# Editing an antibody Fv against 50S ribosomal protein L11 methyltransferase

Target, from Lactobacillales (possibly a single domain): HPLRVSRFLTIVPKWEHYTPQQPDELVLTLDPGMAFGTDTHPTTQLMLSLLESLVRGGETMIDVGTGSGILAIAAERLGVSQILATDVDEIAVKNAQANIALNPVSHITVKA

Starting heavy and light chains, each numbered sequentially: VH: QVQLVQSGGGVVQPGRSLKLSCLASGYTIDEYVMNWVKQRPGRGLEWIGRIDSLYDEIHYNQDFKDRFTISRDKSKNTLYLQMNSLRPEDTAVYYCAREGPRYLRDWGQGTLVTVSS VL: DIQMTQSPSTLSASVGDRVTITCKASENIYKTLSWYQQKPGKAPKLLIYGASRLATGVPSRFSGSGSGTDFTLTISSLQPDDFATYYCGQDFDLPLTFGQGTKVEVK

Predicted structure:
């Protein structure tokens, strides 16, 4: 049920016990709810792979329409220093905040 | 658990060729970008190039592009550096390295190449 | 090509000393800077990546700081195992380039 989306990024549901298979593996823990397929959708996977290729470290980032927060979480894990994650949907904001709490990240601000 | 074991070095005369090997274990060689790095005796590190086997992309430092070729053999899980028209300034220890996100994470033990008459 | 300049070239220190090594890039590399340790006859070992992030298994007495063009590696209290040569390296743009090295030796 864990999904490796790139060389360094793996999506794992919060109830799974998962041990990283590679020393540089970055685990993104999510609460999959009814929309887990959306976080594992091919377009989301493509965006995560692109993010992995673009991040150099120390950037600041705005994630518009953050949804579950997965791109913001991945960005900090990859080395982005500050992220503003926004979504007009109140439910998305709460979901993003919950997912952020499941991961070792501390530089993401979520706003409506 | 990643381990890179190098071989293929030695003493060769100027103008000759040599092929260095880097055997990977703990992962499949195509999963990560692999690099070659040169270190002349008593000198610093000089990047030779890298191969991204996922996209069949190879990038070289221009100083080596004409004489050095990077390749790999997936069935042997081995990275290669083909070195042609060797010169005395090619005398160095050569390292292979597995690339993490924007850094060289795991290094082979190094292979000494001596180019001398 | 991005030039990486380290200073000092050689540093004499005693166990317990605070050691500071600097690395300057010829152009902005943001935080795409790594530090490597190398002992004689051994391969380089990654210490710090992303300018300040400690690699797995590296003692907490090592730290890195900086962004843009100016970077620092600090050893808070030098241990016998820390006498070695240190290199900075950038992976912001090709070709990958390294500083010329800083040898930390016994005073």
């Amino acid at each position: 049920h864990p999904l490796r989306v790139s060389r360094f990024l793996t999506i794992v549901p919060k109830w799974e016990h998962y041990t990283p298979q590679q020393p540089d593996e970055l685990v993104l823990t999510l609460d999959p709810g009814m929309a887990f397929g959306t976080d594992t959708h091919p377009t989301t996977q493509l965006m995560l792979s692109l993010l992995e290729s673009l991040v150099r470290g120390g950037e600041t980032m705005i994630d518009v329409g953050t949804g579950s927060g997965i791109l913001a979480i991945a960005a900090e894990r990859l080395g982005v220093s500050q992220i503003l994650a926004t979504d007009v949907d109140e439910i998305a904001v709460k979901n993003a905040q919950a997912n952020i709490a499941l991961n070792p990240v501390s530089h993401i601000t979520v706003k409506a | 658990q990643v381990q890179l074991v190098q071989s293929g070095g030695g003493v060769v005369q100027p103008g000759r060729s040599l092929k260095l090997s880097c055997l990977a274990s703990g992962y499949t060689i195509d999963e990560y970008v692999m690099n070659w790095v040169k270190q002349r005796p008593g000198r610093g590190l000089e990047w030779i190039g890298r191969i991204d086997s996922l996209y069949d992309e190879i990038h070289y430092n221009q100083d080596f592009k004409d004489r050095f070729t990077i390749s790999r053999d997936k069935s042997k899980n081995t990275l290669y550096l083909q070195m042609n028209s060797l010169r005395p300034e090619d005398t160095a220890v050569y390292y292979c390295a597995r690339e993490g996100p924007r850094y060289l994470r795991d290094w082979g033990q190094g292979t000494l190449v001596t180019v001398s008459s | 090509d991005i030039q990486m300049t380290q200073s000092p070239s050689t540093l004499s220190a005693s166990v317990g000393d605070r050691v500071t090594i600097t690395c300057k890039a010829s152009e902005n590399i943001y935080k795409t800077l790594s530090w490597y340790q190398q002992k004689p006859g051994k391969a380089p070992k990654l210490l710090i990546y992303g300018a300040s992030r400690l690699a797995t298994g590296v003692p907490s007495r090592f730290s890195g700081s900086g962004s843009g063009t100016d970077f620092t590696l600090t050893i808070s209290s030098l241990q016998p195992d820390d006498f070695a040569t240190y290199y900075c390296g950038q992976d912001f743009d090709l070709p990958l380039t390294f500083g010329q090295g800083t040898k930390v030796e016994v005073k």

All structures and binding effects described here are computed, not measured.

## Round 1: heavy p.Leu54Asp

Heavy Leu54, in CDR-H2, grazes target Arg7. Replacing it is predicted to weaken binding greatly, and the parent sequence stands. The variant has no reliable pose, so contacts cannot explain why an acid near this arginine fares poorly.

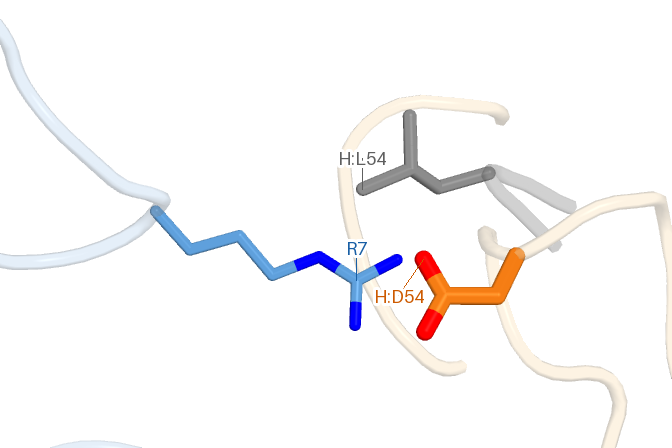
Heavy p.Leu54Asp overlaid on the earlier pose beside target Arg7, with the old side chain gray, the new one orange and the target blue. Here and below, any dashes link polar atoms that lie close in one sampled model; the text counts only contacts that most of the models share.

## Round 2: heavy p.Tyr55Glu + light p.Lys31Glu

Heavy Tyr55, in CDR-H2, makes no lasting target contact. Light Lys31, in CDR-L1, rests against target Gly57 and Gly58, with a backbone hydrogen bond to Gly57. The modelled interaction gets much weaker, and both edits are dropped. No dependable pose emerges, and neither edit can be blamed individually.

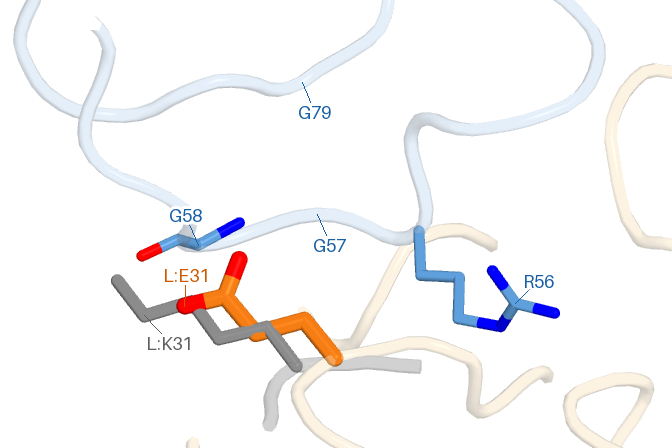
Light p.Lys31Glu with target Arg56, Gly57, Gly58 and Gly79.

## Round 3: heavy p.Glu31Asp + light p.Thr32Val + light p.Phe92Asp

Heavy Glu31, in CDR-H1, forms a salt bridge with target Arg4 and a backbone hydrogen bond to Arg7. Light Thr32 (CDR-L1) and Phe92 (CDR-L3) both hydrogen-bond to target Arg56, which Phe92 also lies against.

Predicted binding is improved, and this variant becomes the parent sequence. Heavy Asp31 keeps the Arg7 bond but loses the salt bridge. Light Asp92 now pairs with Arg56, while light Val32 and Tyr30 pack against it. An acid flanked by nonpolar surfaces plausibly suits arginine's charged tip and long stem, though no edit is tested alone.

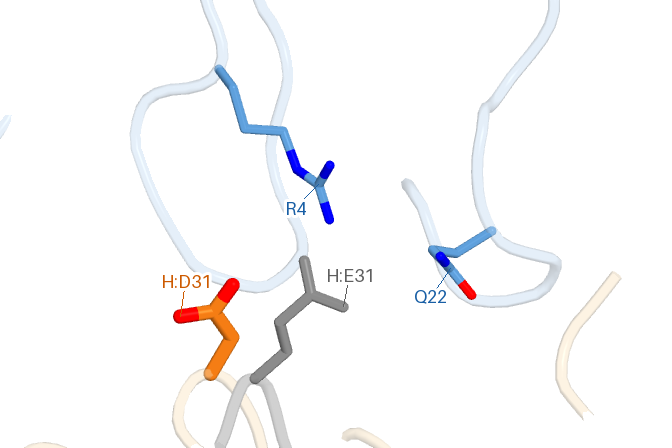
Heavy p.Glu31Asp with target Arg4 and Gln22.

## Round 4: heavy p.Pro101Leu

Heavy Pro101, in CDR-H3, sits against target Phe8 and Asp24. The edit is predicted to strengthen binding and is carried forward. Leucine keeps only the Phe8 contact, while heavy Tyr32 gains packing with target Gln22. A larger, more flexible hydrophobic side chain may fit the aromatic ring better.

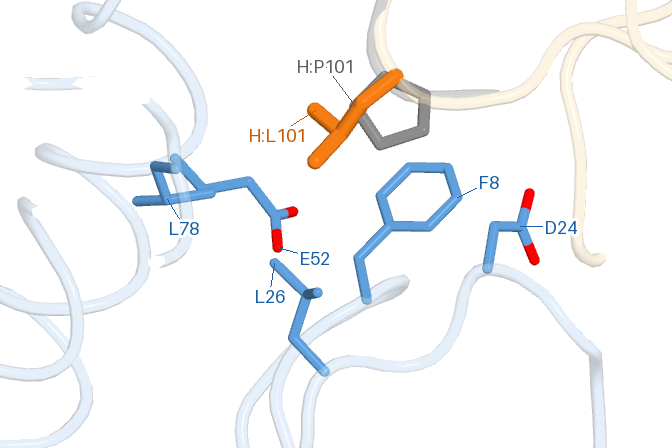
Heavy p.Pro101Leu with target Phe8, Asp24, Leu26, Glu52 and Leu78.

## Round 5: light p.Lys31Glu

Light Lys31 still lies against target Gly57 and Gly58, but its backbone now bonds to that of Arg56. Predicted binding is essentially unchanged, so lysine stays. Glutamate preserves the bond and the Gly57 contact, suggesting that backbone matters more than charge here. This points toward heavy p.Tyr55Glu as the problem in round 2, although the parent sequence has since changed.

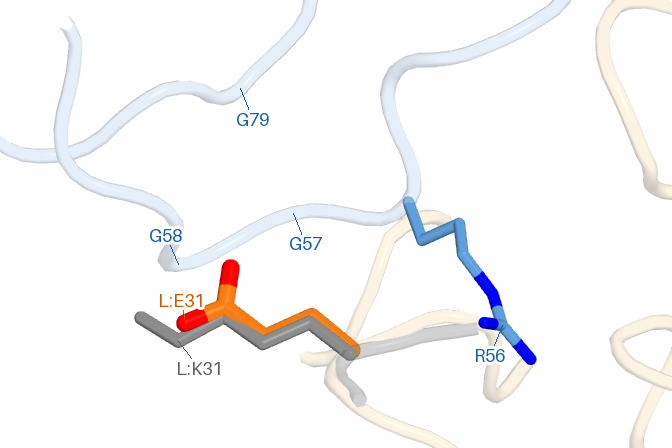
Light p.Lys31Glu beside target Arg56, Gly57, Gly58 and Gly79.

## Round 6: heavy p.Val33Ser

Heavy Val33, in CDR-H1, only brushes target Arg7. The variant ranks lower in predicted binding and is set aside. Serine makes no consistent contact, and the salt bridge from heavy Asp52 to Arg7 disappears, as does heavy Tyr32's bond to target Arg4. Valine may help by holding its neighbours in position.

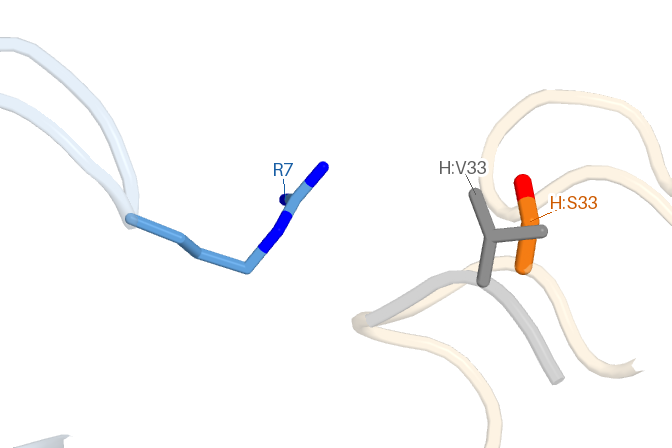
Heavy p.Val33Ser with target Arg7.

## Round 7: heavy p.Arg102Ile + light p.Arg53Lys + light p.Asp92Tyr

Heavy Arg102, in CDR-H3, hydrogen-bonds to the backbone of target Ser53 and Val55, close to the like-charged Arg56. Light Arg53, in CDR-L2, bonds to the backbone of target Glu76 and Arg77. Light Asp92 pairs with Arg56.

Predicted binding is sharply reduced, and none of the edits is kept. Ile102 packs against Arg56, but Lys53 merely skims target Gly79 and Tyr92 scarcely reaches Arg56. Light Tyr30 and Lys31 also lose their hold on that arginine. The combined loss of polar anchors probably outweighs the new packing.

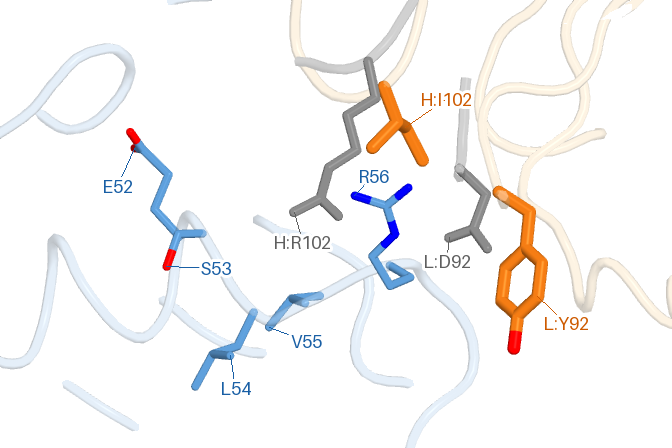
Heavy p.Arg102Ile + light p.Asp92Tyr with target Glu52 through Arg56.

## Round 8: heavy p.Tyr32Phe + heavy p.Arg105Ala

Heavy Tyr32, in CDR-H1, hydrogen-bonds to target Arg4 and contacts Phe8 and Gln22. Heavy Arg105, in CDR-H3, leans on target Pro23 and Asp24.

The modelled interaction gets stronger, making this the new parent sequence. Phe32 gives up the hydrogen bond but nestles among Arg7, Phe8, Gln22 and Pro23, while Ala105 hardly reaches Asp24. Heavy Val2 and Tyr27 now meet Pro23, and heavy Asp31 bonds to Gln22. Trimming the side chains may let the surfaces settle closer, though the edits' contributions cannot be separated.

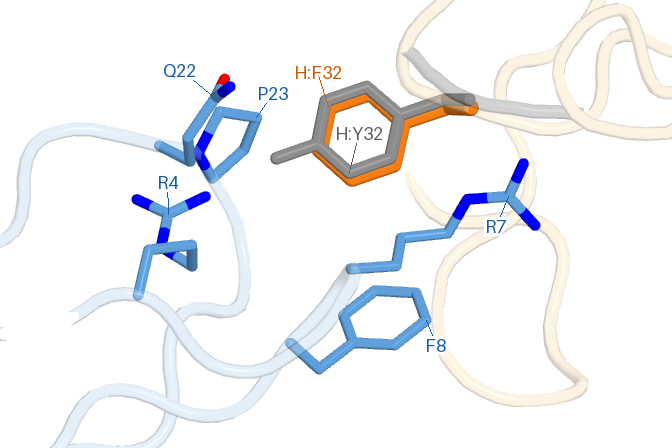
Heavy p.Tyr32Phe with target Arg4, Arg7, Phe8, Gln22 and Pro23.

## Round 9: heavy p.Glu99Ala

Heavy Glu99, in CDR-H3, has only marginal contact with target Phe8. The variant ranks about level in predicted binding and is not adopted. Alanine is equally peripheral, so the acid seems to contribute little.

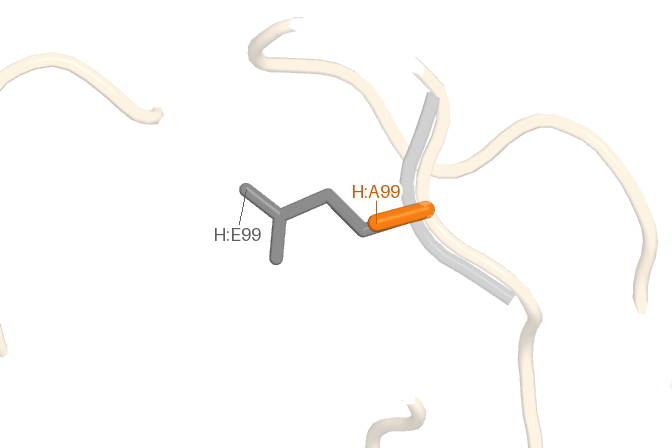
Heavy p.Glu99Ala, with no target residue near enough to draw.

## Round 10: heavy p.Arg102His

In the current parent sequence, heavy Arg102 only grazes target Ser53, Val55 and Arg56. Histidine is predicted to weaken binding, so arginine remains. His102 just reaches Val55, and light Lys31 loses its backbone bond to Arg56. Arg102 may support that bond indirectly.

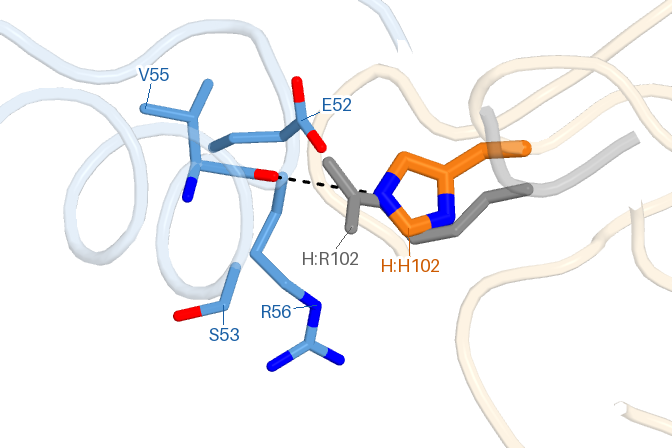
Heavy p.Arg102His with target Glu52, Ser53, Val55 and Arg56.

## Round 11: heavy p.Phe32Leu

Heavy Phe32 packs among target Arg7, Phe8, Gln22 and Pro23. With leucine, the modelled interaction gets far weaker, and the edit is discarded. Leu32 retains only Pro23, and new contacts from heavy Tyr27 and Val33 do not compensate. Spanning this patch probably takes a broad, flat ring.

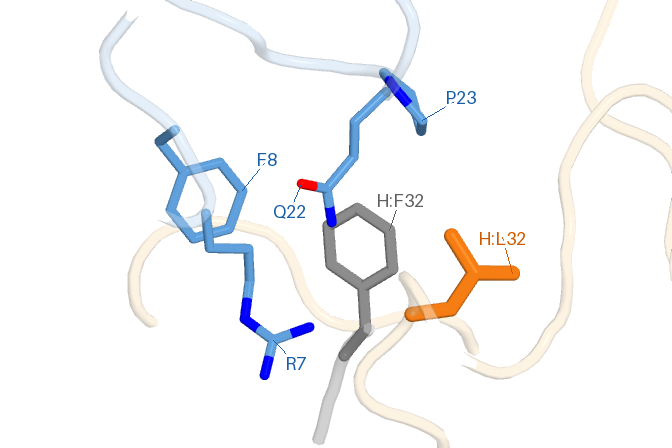
Heavy p.Phe32Leu with target Arg7, Phe8, Gln22 and Pro23.

## Round 12: heavy p.Phe32Ile

This edit replaces the same ring between target Arg7, Phe8, Gln22 and Pro23. Predicted binding is reduced, and phenylalanine stays. Ile32 only brushes Arg7 and Gln22, again suggesting that hydrophobicity alone is insufficient. The contacts do not explain why it costs less than leucine.

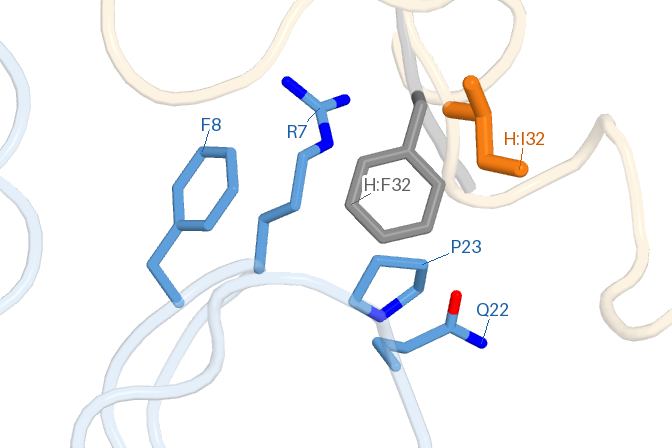
Heavy p.Phe32Ile with target Arg7, Phe8, Gln22 and Pro23.

## Round 13: heavy p.Arg102Lys + light p.Tyr30Arg

Heavy Arg102 lightly touches target Ser53, Val55 and Arg56, while light Tyr30, in CDR-L1, packs against Arg56. The pair is predicted to weaken binding and is dropped. Lys102 contacts Arg56, but Arg30 only skims target Gly57 through Glu59, perhaps repelled by Arg56. As in every variant replacing heavy Arg102, light Lys31 loses its backbone bond, so either edit could be responsible.

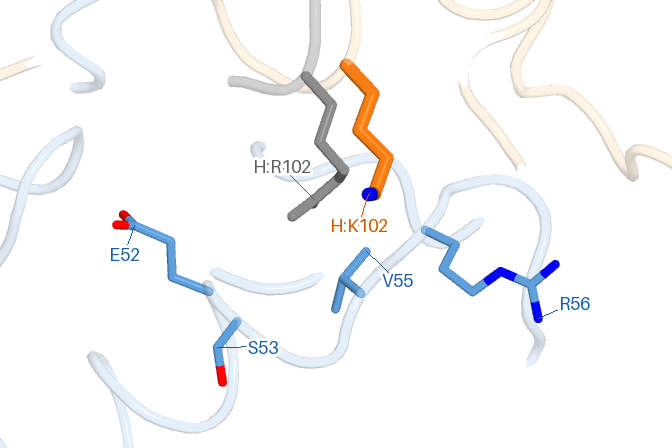
Heavy p.Arg102Lys with target Glu52, Ser53, Val55 and Arg56.

## Round 14: heavy p.Glu99Tyr + light p.Arg53Val

Heavy Glu99 grazes target Phe8, and light Arg53 bonds to the backbone of target Glu76 and Arg77. The variant ranks lower in predicted binding, leaving the parent sequence in place. Tyr99 stays peripheral, Val53 has no stable contact, and heavy Phe32 loses target Arg7. Valine's side chain cannot donate hydrogen bonds, a likely cost, although the tyrosine may also contribute.

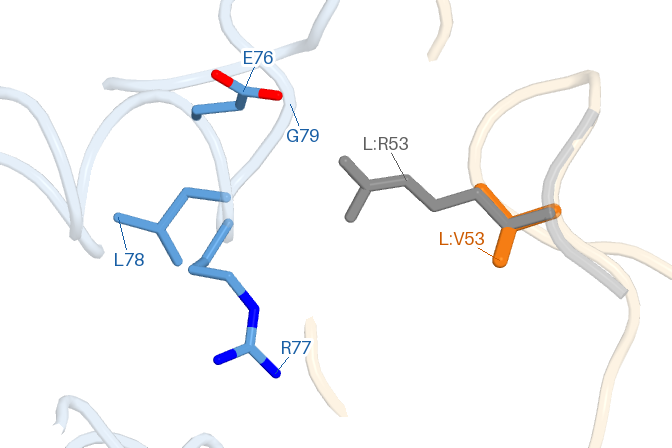
Light p.Arg53Val with target Glu76, Arg77, Leu78 and Gly79.

## Round 15: heavy p.Gly100Pro

Heavy Gly100, in CDR-H3, makes faint contact with target Phe8 and Asp24. Predicted binding is greatly reduced, and glycine is retained. Proline packs against both residues, but heavy Phe32, Arg98 and Tyr103 lose packing with target Arg7, Pro23 and Asp24, respectively. Its rigid ring probably distorts the loop.

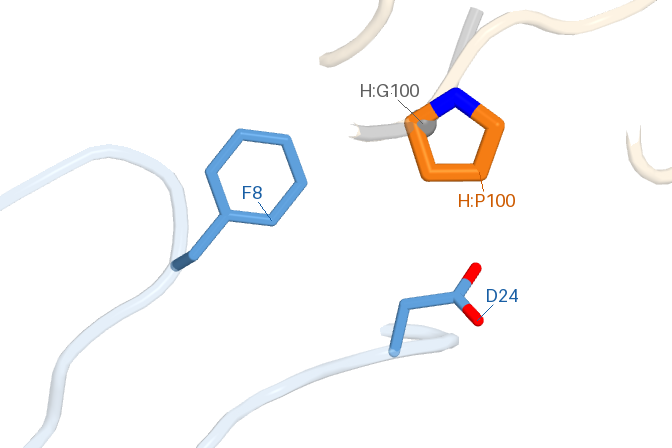
Heavy p.Gly100Pro with target Phe8 and Asp24.

## What this target wants from a binder

The best design combines the edits of rounds 3, 4 and 8. It has a confidently modelled interface and ranks far above the start in predicted binding.

Final sequence: VH: QVQLVQSGGGVVQPGRSLKLSCLASGYTIDDFVMNWVKQRPGRGLEWIGRIDSLYDEIHYNQDFKDRFTISRDKSKNTLYLQMNSLRPEDTAVYYCAREGLRYLADWGQGTLVTVSS VL: DIQMTQSPSTLSASVGDRVTITCKASENIYKVLSWYQQKPGKAPKLLIYGASRLATGVPSRFSGSGSGTDFTLTISSLQPDDFATYYCGQDDDLPLTFGQGTKVEVK

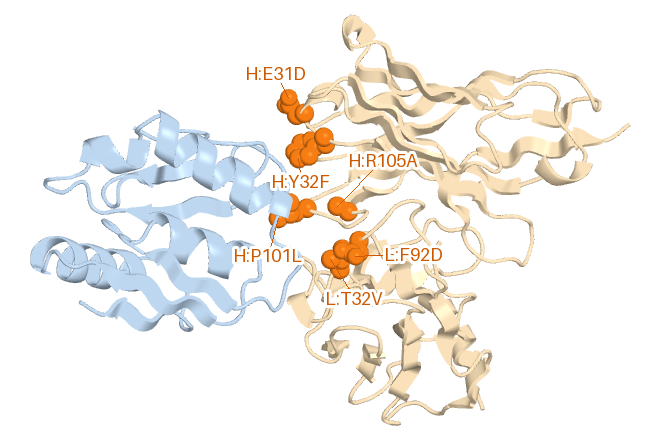
The final complex, with the target pale blue, the binder pale orange and side chains that differ from the start as orange spheres.

On the heavy chain, the predictions favor an aromatic ring at position 32 among target Arg7, Phe8, Gln22 and Pro23, and leucine at 101 against Phe8. Polar support comes from heavy Asp52 pairing with target Arg7, and from heavy Arg98 and Tyr103 holding target Asp24.

On the light chain, they favor surrounding target Arg56 with an acid at 92, packing side chains at 30 and 32, and the backbone of 31. Light Arg53 supplies hydrogen bonds to the backbone of target Glu76 and Arg77.

They disfavor aliphatic replacements for heavy Phe32, proline at heavy 100, and aspartate at heavy 54, with a less certain warning against glutamate at heavy 55. They also favor keeping heavy Val33 and Arg102, which touch the target only lightly but appear to support other contacts.